The target is UPF0235 protein KKY_3248, from Devosiaceae.

Target sequence: MTGPTFYTLLADGARVGLRVTPNADANRIEGARIRADGACLLAVRVCAPPDKGAANTAVIALLAKALSLPKSALTLASGQTSRTKVILVRGEPGPLFSALESLAAR

Starting minibinder sequence: PSFQERFRILAEAAAWYFKEEGDPEVSERIERMFAASDRASREEKREFLRQLRGKVREELKKDDDEDARIMLDNAEELLRELQ

Structure prediction before any mutation:
């Protein structure tokens, strides 16, 4: 593949890097964005406020729906209180690759 | 990566950041400078980086944001290279 991406495929899933904007006007996945250091993250907007895990819950729900997976397949691995988050996704790598690539293009 | 590549990445990230933080006027100014960057003089780039550094410092006072810290670090590095 030709460039950095916001995810890493694993034997049993994927590790997904996100940049989350809370208090937004809609729950929406906006596509891949580059950070000032060159890291690639999936930009996500959620209406939920940033506090007490509300934004984390909304992000998991939104991503699970976009990937056609149950919420229980997604786990917040890092970034509990940060706008930069890592989510571990359990699932078959082939279908996950296809779904994640489609999210990058938005 | 080259100075120009890192400058471009910083400007792209900063424009997106300020648009998302609800400051589209700052974002638009960054985009205009980025569009002119291939023709911008060394001094124009230095002044842009100083102004960006100031804006990011203001954002860090409001919220200790990892993206803002990374922008600040990269702006300062590019400024050092323009000495």

Every structure and effect on binding described here comes from computer prediction, not laboratory measurement.

## D63→E

Does predicted binding go down after the binder's D63→E replacement? No, it goes up. This loop residue forms a salt bridge with the target's R83 both before and after the change. Glutamate carries the same charge as aspartate on a side chain one carbon longer, so it may reach the arginine more comfortably. This variant becomes the working design.

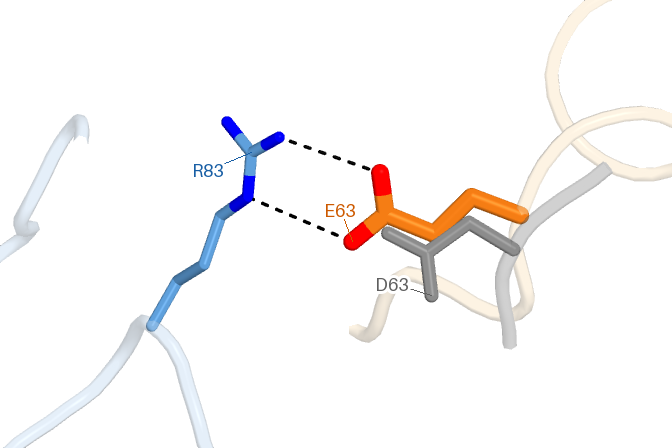
D63→E beside the target's R83, with the old side chain in gray, the new one in orange and the target residue in blue. Dashes in these pictures mark polar contacts in a single prediction; the text goes by what most predictions agree on, which may be fewer bonds.

## E20→K and E21→D

Do E20→K and E21→D together help or hurt modelled binding? They hurt. In helix 1, the binder's E20 hydrogen-bonds to the target's T21 and forms a salt bridge with its R45, while sitting near the like-charged target residue E30. Lysine trades these contacts for a salt bridge with E30. Next door, aspartate keeps position 21's bridge to the target's R83 and adds one to its R19. The new pairings may not repay what E20 provides, but neither replacement can be blamed alone, and neither is kept.

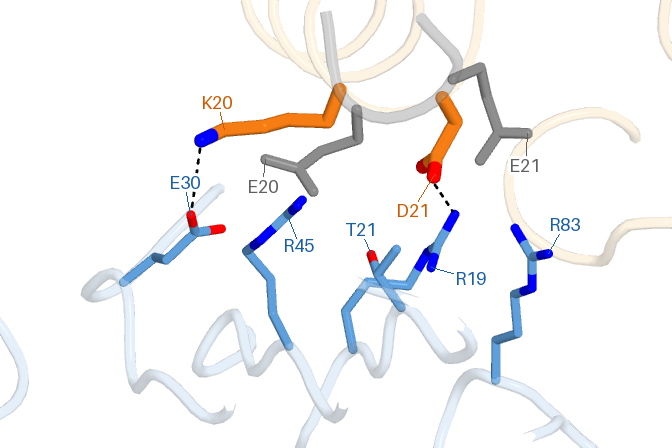
E20→K and E21→D with the target's R19, T21, E30, R45 and R83.

## E20→W

Does E20→W leave the expected affinity intact? No, it drops. Tryptophan lies against the target's E30 and R45 and makes a backbone hydrogen bond with the latter, but the salt bridge and the hydrogen bond to the target's T21 are gone. Extra surface contact seems a poor substitute for a carboxylate on this polar patch, and E20 stays.

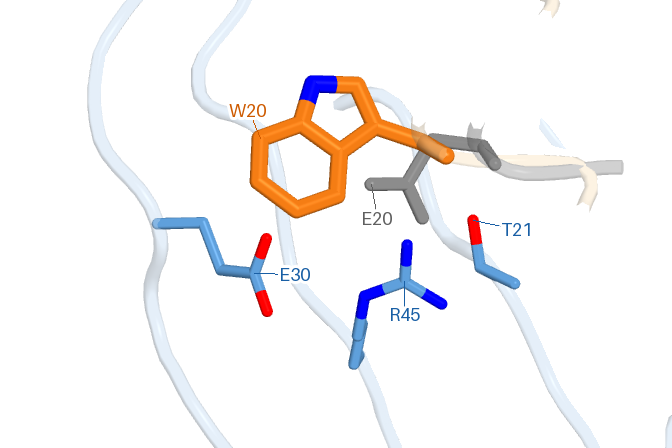
E20→W with the target's T21, E30 and R45.

## A13→L

Up, down or flat: where does A13→L send predicted binding? Far down. The binder's A13, in helix 1, nestles against the target's R35 and A36. With leucine there, the binder cannot be placed reliably on the target. A likely reading is that the surfaces meet too closely to admit much more than a methyl group. The working design keeps alanine.

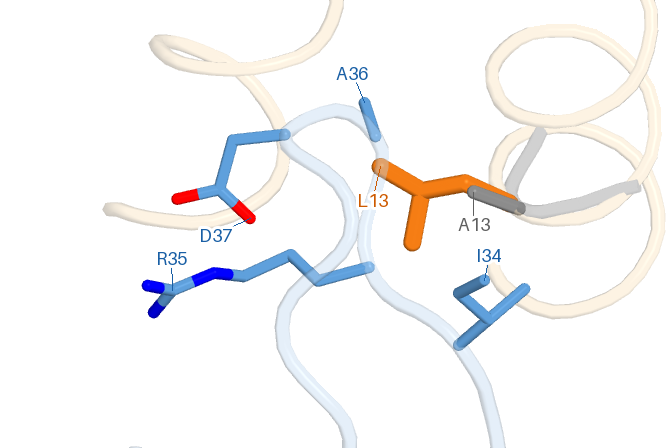
A13→L laid onto the earlier design's pose, with the target's I34, R35, A36 and D37.

## W16→Y

Is the W16→Y variant predicted to bind more strongly than the working design? Yes, it is. Both the old and the new ring in helix 1 rest against the target's R33, so the contacts do not explain the gain. Tyrosine is smaller and ends in a hydroxyl, which might suit a charged neighborhood. Y16 joins E63 in the working design.

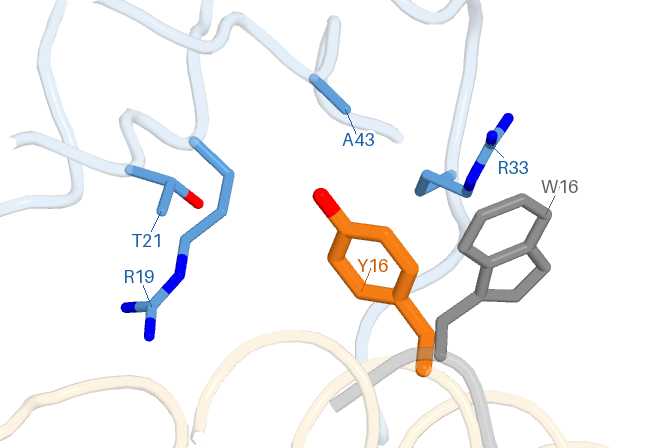
W16→Y with the target's R19, T21, R33 and A43.

## I9→R

Is it fair to say that I9→R outperforms the working design in computed binding? No, it falls far short. The binder's I9, in helix 1, makes hydrophobic contact with the target's I34 and A36, whereas the arginine variant has no dependable bound arrangement. A long, charged side chain is probably a poor partner for these nonpolar residues. I9 remains.

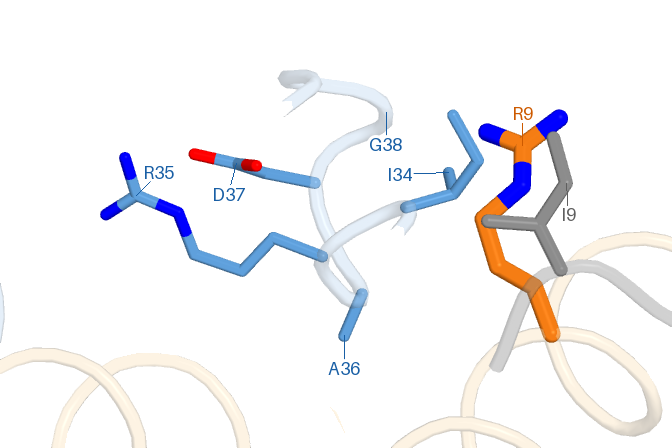
I9→R with the target's I34, R35, A36, D37 and G38.

## E63→K

Does modelled binding fall after E63→K? Yes, sharply. The loop's salt bridge with the target's R83 gives way to a meeting of positive charges. Nearby, the binder's D65 loses its bridge to the target's R19, and the binder's D67 no longer rests against the target's R19 and R35. Repulsion plausibly unsettles this whole stretch, and E63 is retained.

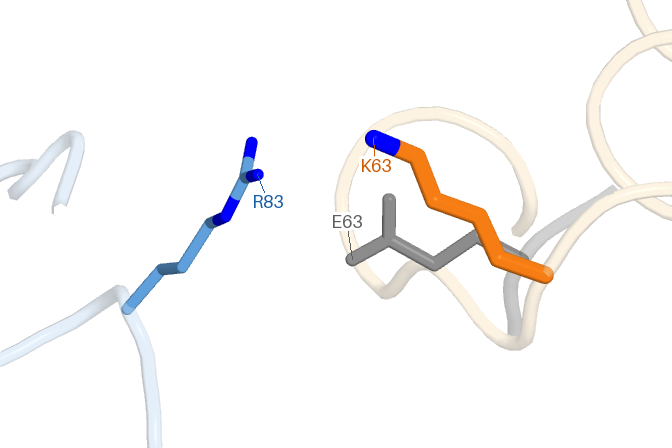
E63→K beside the target's R83, with the old binder laid onto the new pose.

## I9→R and S37→A

Does combining I9→R with S37→A help or hurt predicted binding? It hurts badly. The binder's S37, in helix 2, has no consistent contact with the target, and the double variant yields no trustworthy complex. Arginine alone has much the same effect, so losing isoleucine's fit against the target's I34 and A36 is the simplest explanation. Both replacements are discarded.

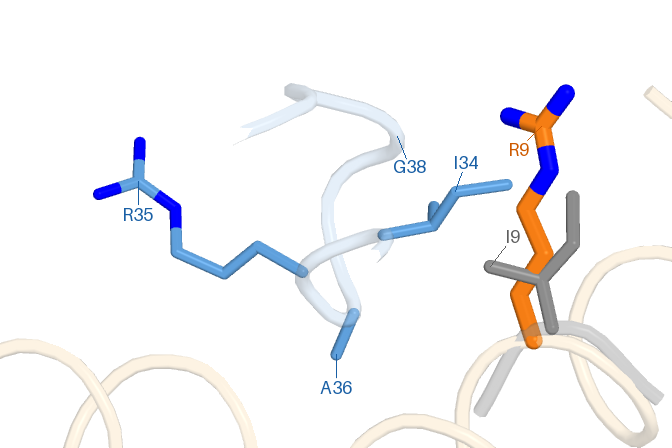
I9→R with the target's I34, R35, A36 and G38.

## E20→L

Does the computed affinity survive E20→L intact? No, it drops steeply. Leucine only grazes the target's T21, E30 and R45, and can form neither glutamate's hydrogen bond nor its salt bridge. Together with the lysine and tryptophan variants, this suggests that those polar links are what the position contributes. The working design is unchanged.

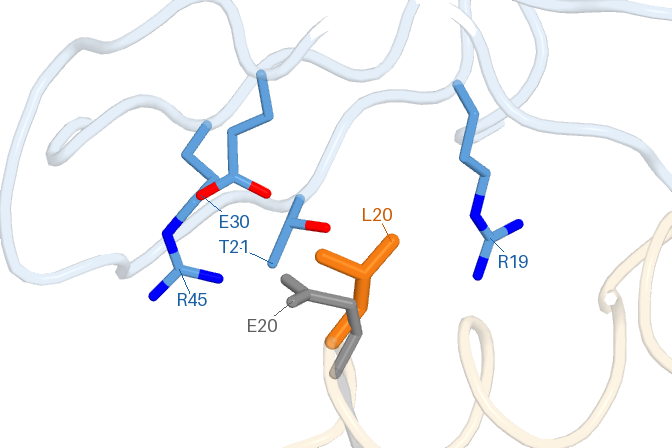
E20→L with the target's R19, T21, E30 and R45.

## E21→Q

Is predicted binding up, down or flat with E21→Q? Down, by a wide margin. Glutamine has nearly glutamate's shape but no charge, and the salt bridge to the target's R83 fades to a glancing contact.

Other contacts shift too. The binder's D65 switches from the target's R19 to its R83, and the binder's D67 loses its packing with the target's R35 and its hydrogen bond to the target's T84. The target's E30 gains a hydrogen bond from the binder's Y16 but also has the binder's negative E20 close by. The charge at position 21 appears to help hold the wider interface in place, and E21 stays.

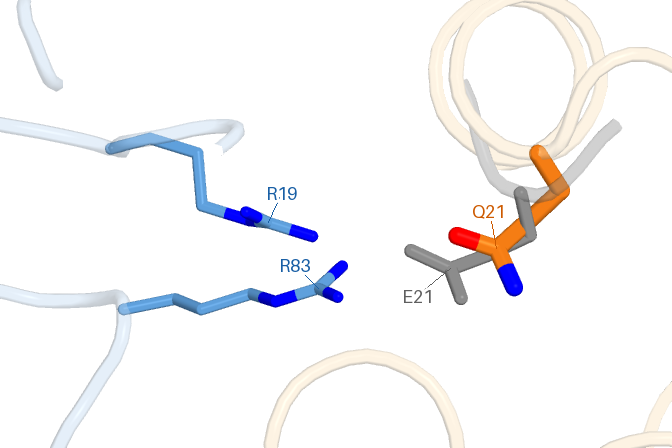
E21→Q with the target's R19 and R83.

## D67→E

Is the D67→E variant expected to be a stronger binder than the working design? No, a weaker one. In helix 4, the binder's D67 lies against the target's R19 and R35, forming a salt bridge with R19 and a hydrogen bond with the target's T84. Glutamate keeps the packing and the bridge but gives up the hydrogen bond with no new contact in return, which may account for the decline. It is not carried forward.

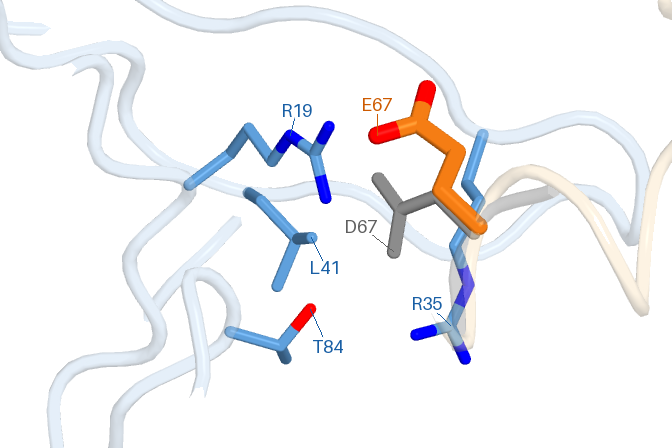
D67→E with the target's R19, R35, L41 and T84.

## D38→P and D67→W

Can we say that D38→P with D67→W beats the working design in modelled binding? No, the pair does much worse. The binder's D38, in helix 2, has no regular partner on the target, while its D67 engages the target's R19, R35 and T84. The variant's placement is too uncertain to read new contacts from. Proline can disrupt a helix, and tryptophan changes both size and charge, but this variant cannot separate the two effects. It is set aside.

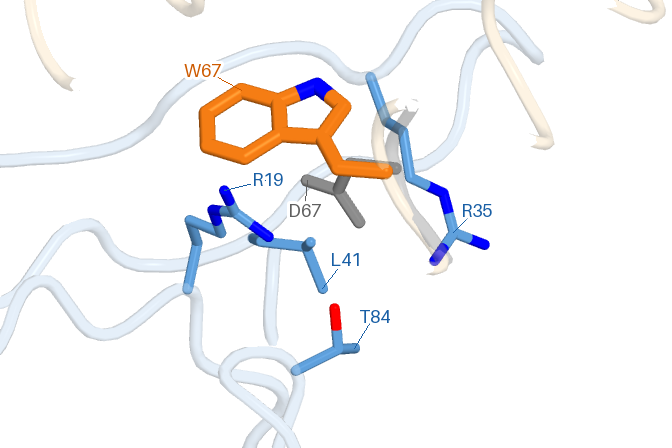
D67→W laid onto the earlier design's pose, with the target's R19, R35, L41 and T84.

## I9→L

Does I9→L lower predicted binding? Yes, it does. Leucine still touches the target's I34 and A36, but the binder's M71, in helix 4, loses its own contact with that alanine. Leucine and isoleucine differ only in where they branch, so shape seems to matter here as well as hydrophobicity. The working design keeps I9.

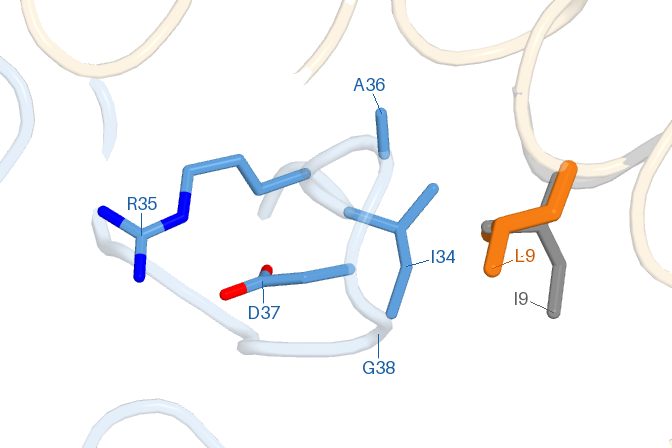
I9→L with the target's I34, R35, A36, D37 and G38.

## I70→Y

Does I70→Y help or hurt computed binding? It hurts a great deal. The binder's I70, in helix 4, fits against the target's R35, A36 and D37, where a strand runs into a loop. With tyrosine, no convincing bound structure emerges, perhaps because the rigid ring is too large for the space. Isoleucine is retained.

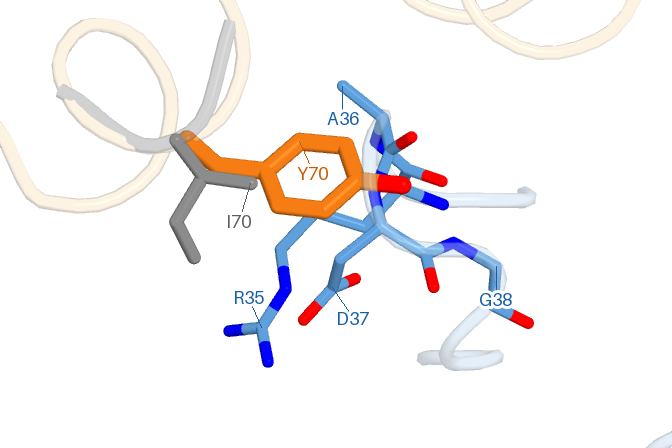
I70→Y laid onto the earlier design's pose, with the target's R35, A36, D37 and G38.

## D67→W and N74→V

Do D67→W and N74→V leave the predicted affinity where it is? No, it rises greatly. Both sit in helix 4. Tryptophan gives up aspartate's salt bridge to the target's R19 and hydrogen bond to its T84, but spreads across target residues R19, R33, I34, R35 and L41. Valine settles onto the target's A36, where asparagine only brushes that residue and the neighboring D37. The binder's Y16 also gains contact with the target's R19.

Arginine offers a flat face and a hydrocarbon stem for a ring to lie on, so broader packing plausibly outweighs the lost polar bonds. Neither replacement is tested alone, and both enter the working design. Since W67 is accommodated here, proline becomes the likelier culprit in the earlier D38→P pairing.

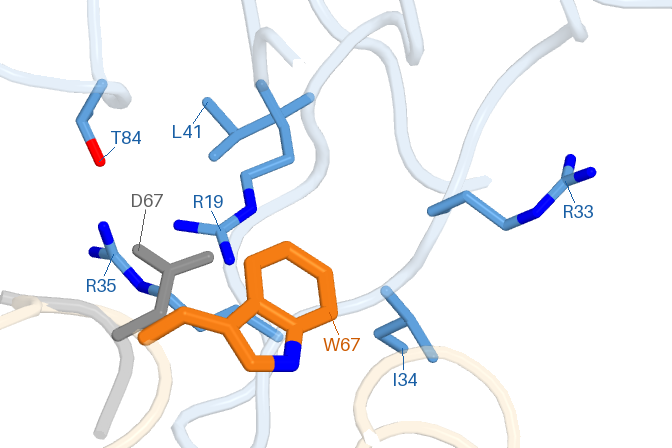
D67→W with the target's R19, R33, I34, R35, L41 and T84.

## E21→L and D65→S

Up, down or flat: how does modelled binding respond to E21→L with D65→S? It goes far down. The replacements remove the charges that pair helix 1 with the target's R83 and the binder's loop with the target's R19, and the variant finds no reliable placement. The E21→Q result suggests that neutralizing position 21 could be enough, leaving serine's share unknown. Neither is kept.

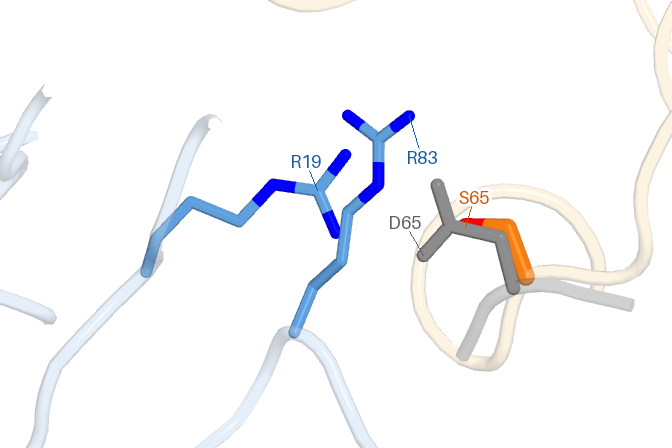
D65→S laid onto the earlier design's pose, with the target's R19 and R83.

## The final design

The best design overall carries W16→Y, D63→E, D67→W and N74→V. It is predicted to bind far better than the starting minibinder, and its interface is modelled with confidence.

Final sequence: PSFQERFRILAEAAAYYFKEEGDPEVSERIERMFAASDRASREEKREFLRQLRGKVREELKKEDDEWARIMLDVAEELLRELQ

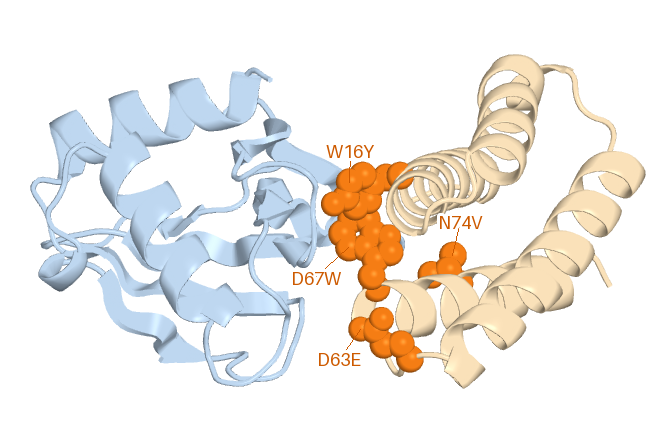
The whole final complex, with the target in pale blue, the binder in pale orange and the side chains that differ from the start as orange spheres.

## What this target wants

The predictions favor a closely fitted nonpolar surface around the target's I34 to D37, supplied by the binder's I9, A13, I70, M71 and V74. They prefer isoleucine at binder positions 9 and 70 and a small side chain at 13. Beside this patch, they favor aromatic rings against the target's arginine-rich strands: tyrosine at binder position 16, and tryptophan at 67 when paired with valine at 74.

Acidic binder residues complete the modelled interface. E20 pairs with the target's T21 and R45, E21 and E63 with its R83, D65 with its R19, and E66 with its R35 and T84. The evidence for glutamate is clearest at binder positions 20, 21 and 63.

The changes to avoid, on these predictions, are removing or reversing those three charges, adding bulk at binder positions 13 or 70, putting arginine at 9, and probably introducing proline at 38.